Researcher: The target is a frataxin-like protein from Holospora, possibly one domain of it: MFAEFAQILLDEIFSRIHAFESILSWDINERSGVLEVKIPAVPSVYLIHQHNTLEQIWLSSPLSGGWHFTFDASSNTWYDTRKKYPFFLMLFSEFKPHIPKSLWIDSLLKEHKVSV

The starting antibody Fv is: VH: QVQLQQSDAELVKPGASVKISCKASGYTFTLQAMHWAKQKPEQGLEWIGYIFAEYNVIKYNEKFKGKATLTADKSSSTAYMQLNSLTSEDSAVYFCKRLRYFHWGQGTTLTVSS VL: DIQMTQSPASLSVSVGETVTITCRASENINDNLAWYQQKQGKSPQLLVYAASNLRDGVPSRFSGSGSGTQYSLKINSLQSEDFGSYYCQHFKKLRLTFGGGTRLEIK

Folding the sequences together gives this model.
């Protein structure tokens, strides 16, 4: 259950941002359980990976540091373990300054319920 | 529940065109790529291409350029594939699919016959 | 473009036997590979994703293994319901590639 929801989360993130490789020169690399996002203006990379033992998604943000998200099955949503901050809200708020207004849509910030 | 509902089977004459639909529900259609695949009984599965509706990004397998045209209607959450200049080689089952691994449509059988 | 070579193209085997199906990629695909089972007239059904993760509800007699360019699906103690077609699929940057398929027939 966790592994499938984690794979879906990584695929949803990639799907939301993949066009920015060609349009904005973002460098997005993926491998099993890992997504790396390099934004040209940001000195370091966003690293998003699944932590199977803890059943968490871990995010290393060059702007805000480490985040650990757990899946809430009742809402089908990923929340930070400490602040209960929704995953997509956190990530896309940090991405927003790097996405031109003409490409931005507010639904990028919204949680989608993860479904299999 | 994610559902991908494809249009009904088609029987068409050689030289005609057909437009197959895939209606998506249970997720945000415009923010995920919709893929299409072809399956002939003896040749297995072939990837045709994808459409990412929000930014109108479309990619084709080179084999299907000029044969297939992918479009989407964002307001109805429906992806379309048009196949042109049909021949018997286009007789197949066509699937829509979302995400890397999960969720397939039920398939649409196309029969091209004189 | 990445080429996927799936073998064998077909097998006739008896219930209880162990079967191995392989996929070779033309370049390293970093475990971005799935295995599907397909029954006649049905959509493909996911068995294994990310090379080795068994989908919930799939019997434990199925397993995926491999890395780099070489991947395998193994079926231990084959059951009569396991006959059908099997496909590997890789995924990279929203491009899909399918192996040629393996038809598994019960002797």
């Amino acid at each position: 259950m966790f592994a499938e929801f984690a794979q879906i989360l990584l695929d949803e993130i990639f799907s939301r941002i993949h066009a920015f490789e060609s349009i904005l020169s973002w460098d997005i690399n993926e491998r099993s359980g890992v997504l790396e996002v390099k934004i040209p203006a940001v000195p370091s990379v966003y690293l998003i990976h699944q932590h199977n033992t803890l059943e968490q998604i871990w995010l290393s943000s060059p702007l805000s540091g480490g985040w650990h998200f757990t899946f809430d099955a009742s809402s089908n949503t990923w929340y930070d373990t400490r602040k209960k901050y929704p995953f997509f809200l956190m990530l896309f708020s940090e991405f927003k300054p790097h996405i031109p207004k003409s490409l931005w849509i507010d639904s990028l910030l919204k949680e989608h319920k993860v479904s299999v | 529940q994610v559902q991908l509902q494809q249009s009904d089977a088609e029987l068409v004459k050689p030289g005609a065109s057909v437009k197959i639909s895939c209606k998506a529900s249970g997720y945000t259609f415009t923010l995920q790529a919709m893929h299409w695949a072809k399956q002939k009984p003896e040749q297995g599965l072939e990837w045709i291409g994808y459409i990412f509706a929000e930014y109108n990004v479309i990619k084709y397998n080179e084999k299907f350029k000029g044969k297939a045209t992918l479009t989407a209607d964002k307001s109805s959450s429906t992806a379309y594939m048009q196949l042109n200049s049909l021949t018997s080689e286009d007789s197949a089952v066509y699937f829509c699919k979302r995400l890397r691994y999960f969720h397939w449509g039920q398939g649409t059988t196309l029969t091209v016959s004189s | 473009d990445i080429q996927m070579t799936q073998s064998p193209a077909s097998l006739s085997v008896s219930v209880g036997e162990t079967v191995t199906i392989t996929c070779r990629a033309s370049e390293n695909i970093n475990d971005n590979l799935a295995w599907y089972q397909q029954k006649q007239g049905k959509s493909p059904q996911l068995l294994v994703y990310a090379a080795s993760n068994l989908r919930d509800g799939v019997p434990s007699r199925f397993s995926g293994s491999g890395s780099g360019t070489q991947y395998s699906l193994k079926i231990n103690s084959l059951q009569s319901e396991d006959f059908g077609s099997y496909y590997c699929q890789h995924f990279k940057k929203l491009r899909l590639t399918f192996g040629g398929g393996t038809r598994l027939e019960i002797k």

Where does it sit?

Modeller: Across a helical face running from Ala3 to Glu21, reaching the strand around Glu30 and the stretch from Leu103 to Val116. All structures and binding changes here are computed predictions, not observations. Antibody residues carry VH or VL and are numbered sequentially along each chain; residues without a chain label are the target's.

Researcher: Is the first step, VH Y50L + VH F102K, better, worse or the same for binding?

Modeller: Far worse, by prediction, and the variant has no reliable placement. VH Tyr50 only grazes His18 in the starting design, whereas VH Phe102 lies against Glu4 and Ile8. Lysine may be a poor substitute for a ring beside hydrophobic Ile8, but either edit could be responsible.

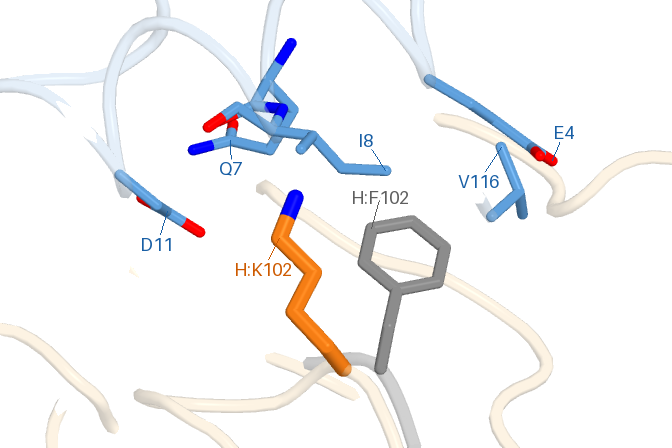
VH F102K, laid onto the earlier pose near Glu4, Gln7 and Ile8, with the old side chain gray, the new one orange and target residues blue. Each close-up shows one of several predicted models, with close polar atoms joined by dashes; the text goes by what most predictions agree on, which may be fewer bonds.

Researcher: Suppose VH L31S + VL R55S were introduced. What would happen?

Modeller: Binding would probably weaken sharply. VH Leu31 rests on Arg16 and Ser107 and makes a backbone hydrogen bond to Ser15; the small serine hardly reaches them. VL Ser55 gains a hydrogen bond to Glu4, but removes a positive charge near that acid. Both changes could cost something.

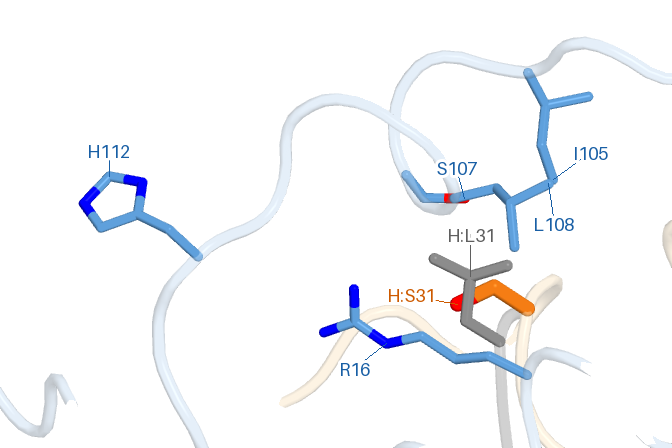
VH L31S beside Arg16, Ser107 and Leu108.

Researcher: Should VH F52Y + VL K93Y be avoided?

Modeller: Yes, predicted binding drops steeply. VH Tyr52 keeps contact with His18 and adds a hydrogen bond to the Ser15 backbone. The likelier problem is losing VL Lys93, which touches Phe14, forms a salt bridge with Glu21 and hydrogen-bonds to the Ile28 backbone and, through its own backbone, to Glu30. Tyrosine merely leans on Glu21.

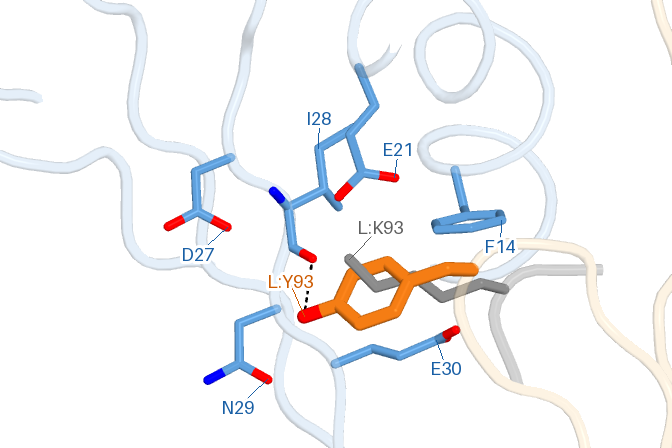
VL K93Y among Phe14, Glu21, Ile28 and Glu30.

Researcher: How does VL Y49F compare with the incumbent, which is still the starting design?

Modeller: It is predicted to be better, and becomes the incumbent. This framework residue gives up its hydrogen bond to the Glu4 backbone, keeps its packing against Ala3 and Glu4, and adds Gln7. Elsewhere, VH Gly26 gains a backbone hydrogen bond to Ser115, while VH Gln32 loses a hydrogen bond to Glu12. Perhaps the ring settles more snugly without its hydroxyl.

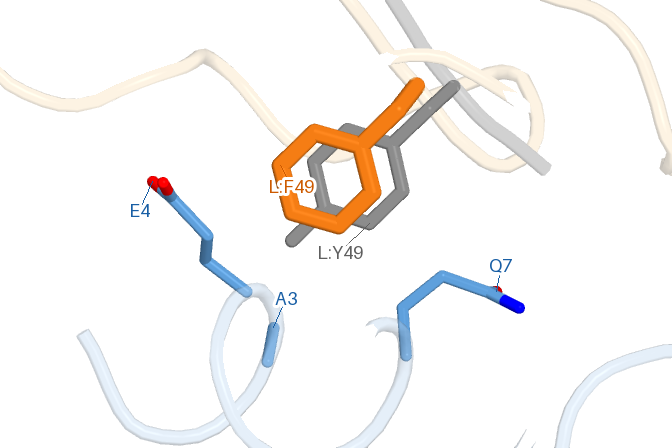
VL Y49F against Ala3, Glu4 and Gln7.

Researcher: What would VL D56M + VL F91N do?

Modeller: Probably very little to binding, so the incumbent stays. VL Asp56 touches Met1; methionine keeps that contact and adds packing and a backbone hydrogen bond with Glu4. VL residue 91 only brushes Glu30 either way. Small gains and losses elsewhere may cancel.

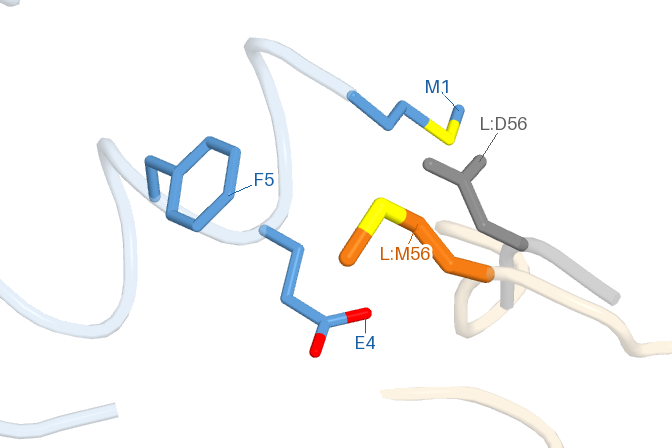
VL D56M near Met1 and Glu4.

Researcher: Should VL D56W be avoided?

Modeller: Not necessarily; it is predicted to be neutral, and is not carried forward. Tryptophan also touches Met1 and makes the backbone hydrogen bond to Glu4. Removing an acid near Glu4 sounds helpful, but this position at the target's N-terminus seems fairly indifferent to its side chain.

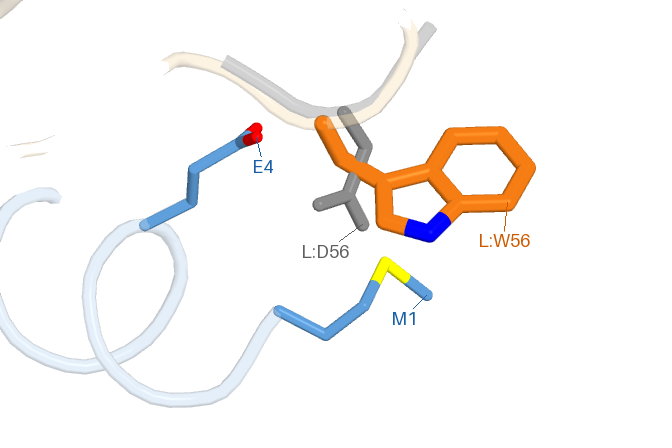
VL D56W near Met1 and Glu4.

Researcher: Is VH L31V + VH F52Q + VH L99F better, worse or the same?

Modeller: Better in the prediction, and all three enter the incumbent. VH Val31 keeps only Arg16 from leucine's wider set of contacts, and VH Gln52 largely withdraws from Ser15 and His18. In CDR-H3, VH Phe99 keeps Asp11 and trades Glu12 for Phe14 and Ser15, while VL Asn30 gains contacts with Arg31 and Ser32. The new packing may outweigh the losses, but no single edit can be credited.

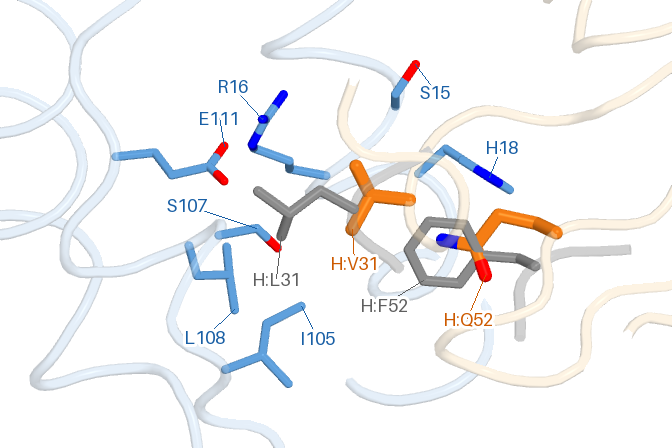
VH L31V and VH F52Q around Ser15, Arg16 and His18.

Researcher: Suppose we add VH A33I + VL L94S?

Modeller: Binding would probably hardly change, so neither is kept. VH Ala33 has no stable contact, whereas isoleucine reaches Phe14 and His18 and makes a backbone hydrogen bond to Ser15. Meanwhile, shrinking VL Leu94 to serine nearly vacates Phe14 and His18. It looks as though one chain takes over covering those rings from the other.

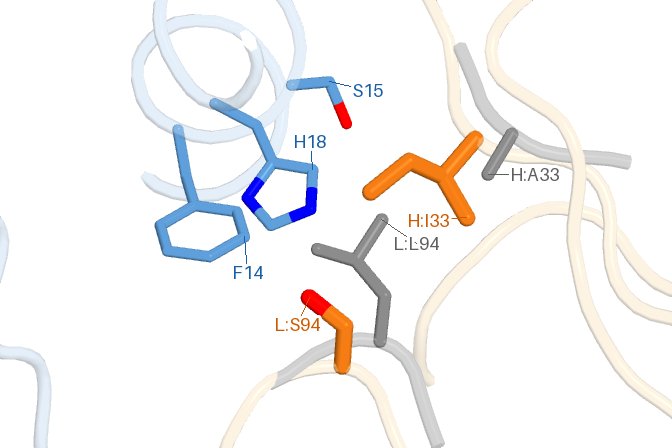
VL L94S and VH A33I around Phe14, Ser15 and His18.

Researcher: Should VH V57N + VH F99N be avoided?

Modeller: No, the pair boosts predicted binding and joins the incumbent. VH Asn57 keeps valine's contact with Ala19 and now hydrogen-bonds to His18. VH Asn99 exchanges packing on Asp11, Phe14 and Ser15 for a hydrogen bond to Ser15. VH Val31 also gains a backbone-to-backbone bond with Arg16. Small amides plausibly suit these polar partners, though their separate contributions are unknown.

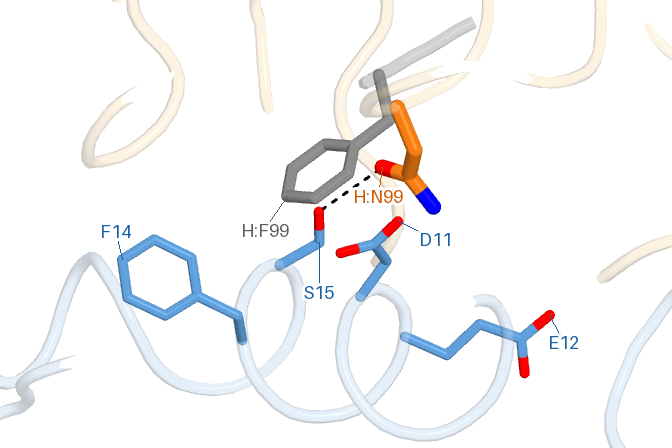
VH F99N beside Asp11, Phe14 and Ser15.

Researcher: Where does VH F102P + VL R55Q stand against the incumbent?

Modeller: Its computed binding is much worse. VH Phe102 covers Glu4, Gln7 and Ile8, while proline makes no lasting contact and could constrain the loop. VL Arg55 forms a salt bridge with Glu4 in the incumbent, which neutral glutamine cannot replace. The pair thus removes two holds on the start of the helix.

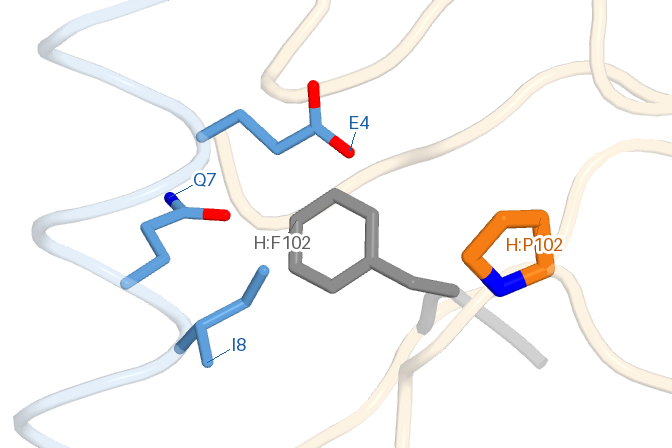
VH F102P facing Glu4, Gln7 and Ile8.

Researcher: What would happen with VH E54I?

Modeller: Binding would probably weaken. This CDR-H2 residue moves its contact from Ile105 to Leu108, and three nearby hydrogen bonds disappear: VH Val31 to Arg16, VH Tyr55 to Leu103 and VH Asn57 to His18. VH Tyr55 engages Arg16 instead. Isoleucine looks suited to these hydrophobic neighbours, but apparently unsettles the surrounding contacts.

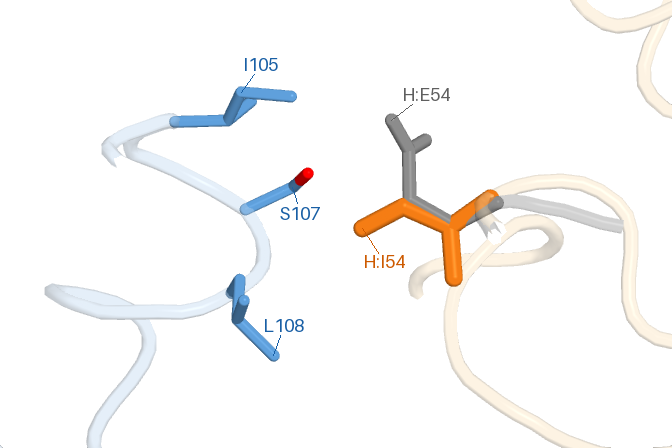
VH E54I near Ile105, Ser107 and Leu108.

Researcher: Should VL K93L be avoided?

Modeller: Yes, modelled binding falls a long way. Leucine keeps only the backbone hydrogen bond to Glu30, losing Phe14, Glu21 and Ile28. This single edit isolates the lysine, and agrees with the tyrosine variant: the site seems to need a long side chain ending in a positive, hydrogen-bonding group.

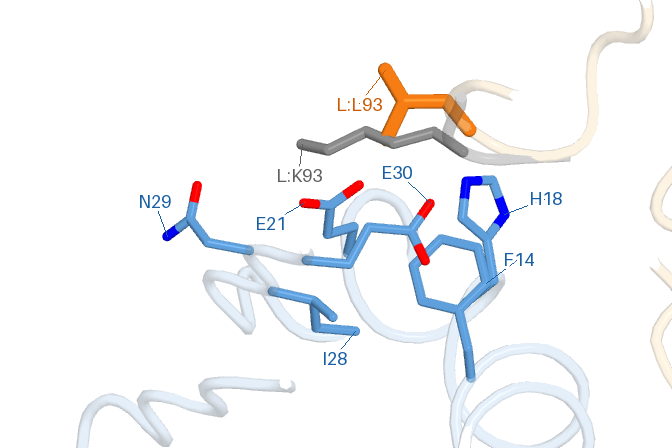
VL K93L among Phe14, Glu21, Ile28 and Glu30.

Researcher: Is VH G26S + VH Y55E + VH R98N better, worse or the same?

Modeller: Predicted to be far worse, with no dependable pose. In the incumbent, VH Gly26 just skims Ser115, but VH Tyr55 nestles against Ala19, Phe20, Leu103 and Leu108 and hydrogen-bonds to the Leu103 backbone. Glutamate would bring charge to that hydrophobic patch. VH Asn98 also cannot reproduce arginine's salt bridge with Glu12. Either loss could matter greatly.

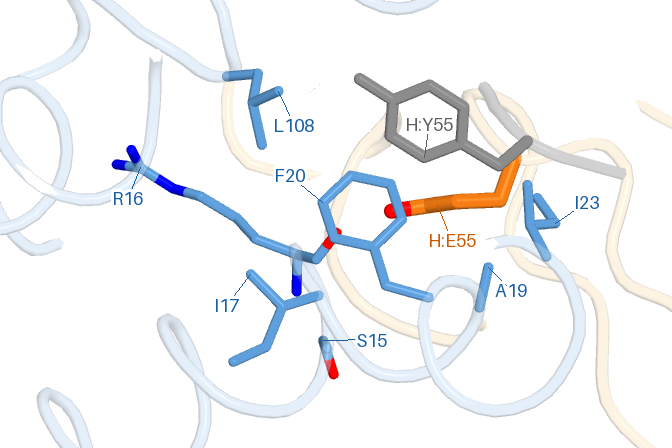
VH Y55E, laid onto the earlier pose near Ala19, Phe20 and Leu108.

Researcher: Suppose VH Y101K + VH F102M were introduced?

Modeller: Binding would likely deteriorate badly, and the complex's arrangement becomes uncertain. VH Tyr101 lies on Gln7, and VH Phe102 on Glu4, Gln7 and Ile8. Flexible chains may not replace two flat rings, even when one stays hydrophobic, but there are no trustworthy new contacts to confirm that.

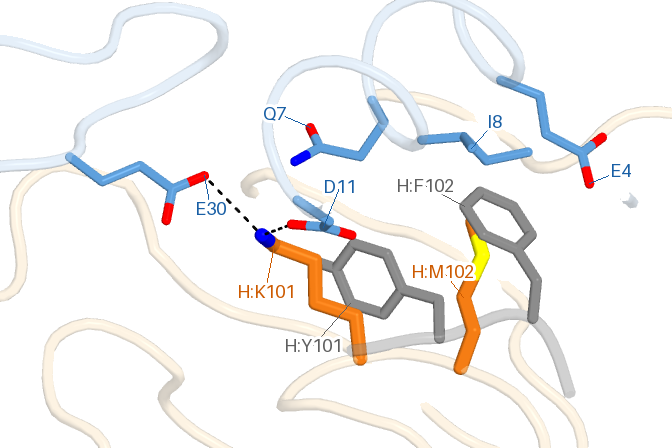
VH F102M and VH Y101K near Glu4, Gln7 and Ile8.

Researcher: Should VH R98K + VH R100N be avoided?

Modeller: Yes, the predicted drop is large. VH Lys98 preserves the salt bridge with Glu12, though not arginine's packing there. VH Asn100 still touches Asp11, but loses the salt bridges to both Asp11 and Glu30. Leaving two acids without their shared partner seems the likelier cause.

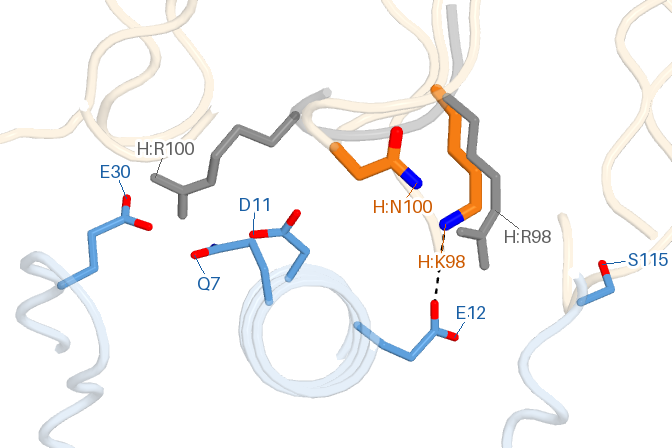
VH R100N and VH R98K near Asp11, Glu12 and Glu30.

Researcher: How does VL F49L compare?

Modeller: Much worse, by prediction. Leucine keeps Gln7 but loses Ala3 and Glu4, and VH contacts with Ser107, Ser115 and Val116 also go, despite some gains elsewhere. Tyrosine and phenylalanine both reach Ala3 and Glu4, which suggests that an aromatic ring's breadth matters here.

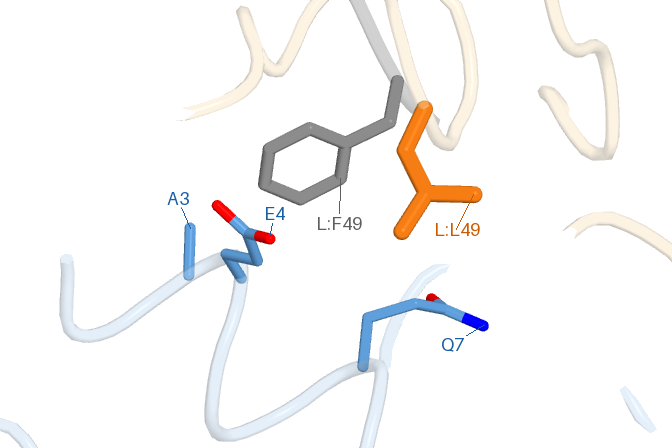
VL F49L against Ala3, Glu4 and Gln7.

Researcher: Which design is best overall?

Modeller: The incumbent carrying VH L31V + VH F52Q + VH V57N + VH L99N + VL Y49F. It has a confidently modelled interface and is predicted to bind far better than the start: VH: QVQLQQSDAELVKPGASVKISCKASGYTFTVQAMHWAKQKPEQGLEWIGYIQAEYNNIKYNEKFKGKATLTADKSSSTAYMQLNSLTSEDSAVYFCKRNRYFHWGQGTTLTVSS VL: DIQMTQSPASLSVSVGETVTITCRASENINDNLAWYQQKQGKSPQLLVFAASNLRDGVPSRFSGSGSGTQYSLKINSLQSEDFGSYYCQHFKKLRLTFGGGTRLEIK

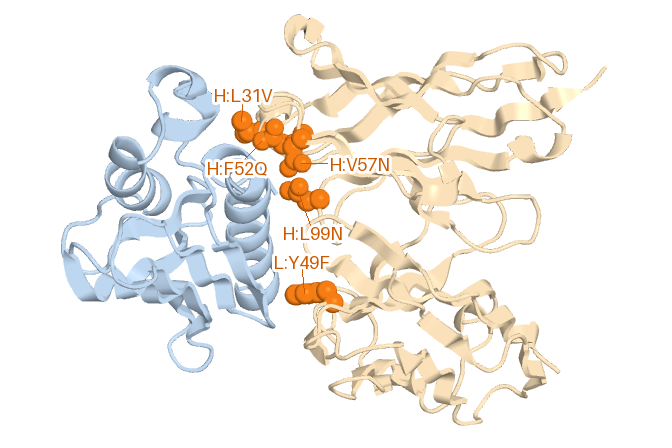
The whole final complex, with the target pale blue, the binder pale orange and side chains that differ from the start as orange spheres.

Researcher: What does this target want from a binder?

Modeller: The predictions favor positive charges facing its acids: VL Lys93 at Glu21, VH Arg100 between Asp11 and Glu30, VH Arg98 at Glu12 and VL Arg55 at Glu4. They favor aromatic rings along the start of the helix, from VL Phe49, VH Tyr101 and VH Phe102, and VH Tyr55 on the patch around Phe20 and Leu103. Near Ser15 and His18, the favored design uses asparagines at VH 99 and VH 57 for hydrogen bonds, while Phe14 and His18 stay covered by VL Leu94. VL 56 appears tolerant.

The predictions argue against neutralizing those charges, replacing those rings with non-aromatic residues, or swapping VH Glu54 for isoleucine. The evidence is clearest for VL 49, VL 93 and VH 54, where single edits isolate the effect; the other preferences are inferred from combinations.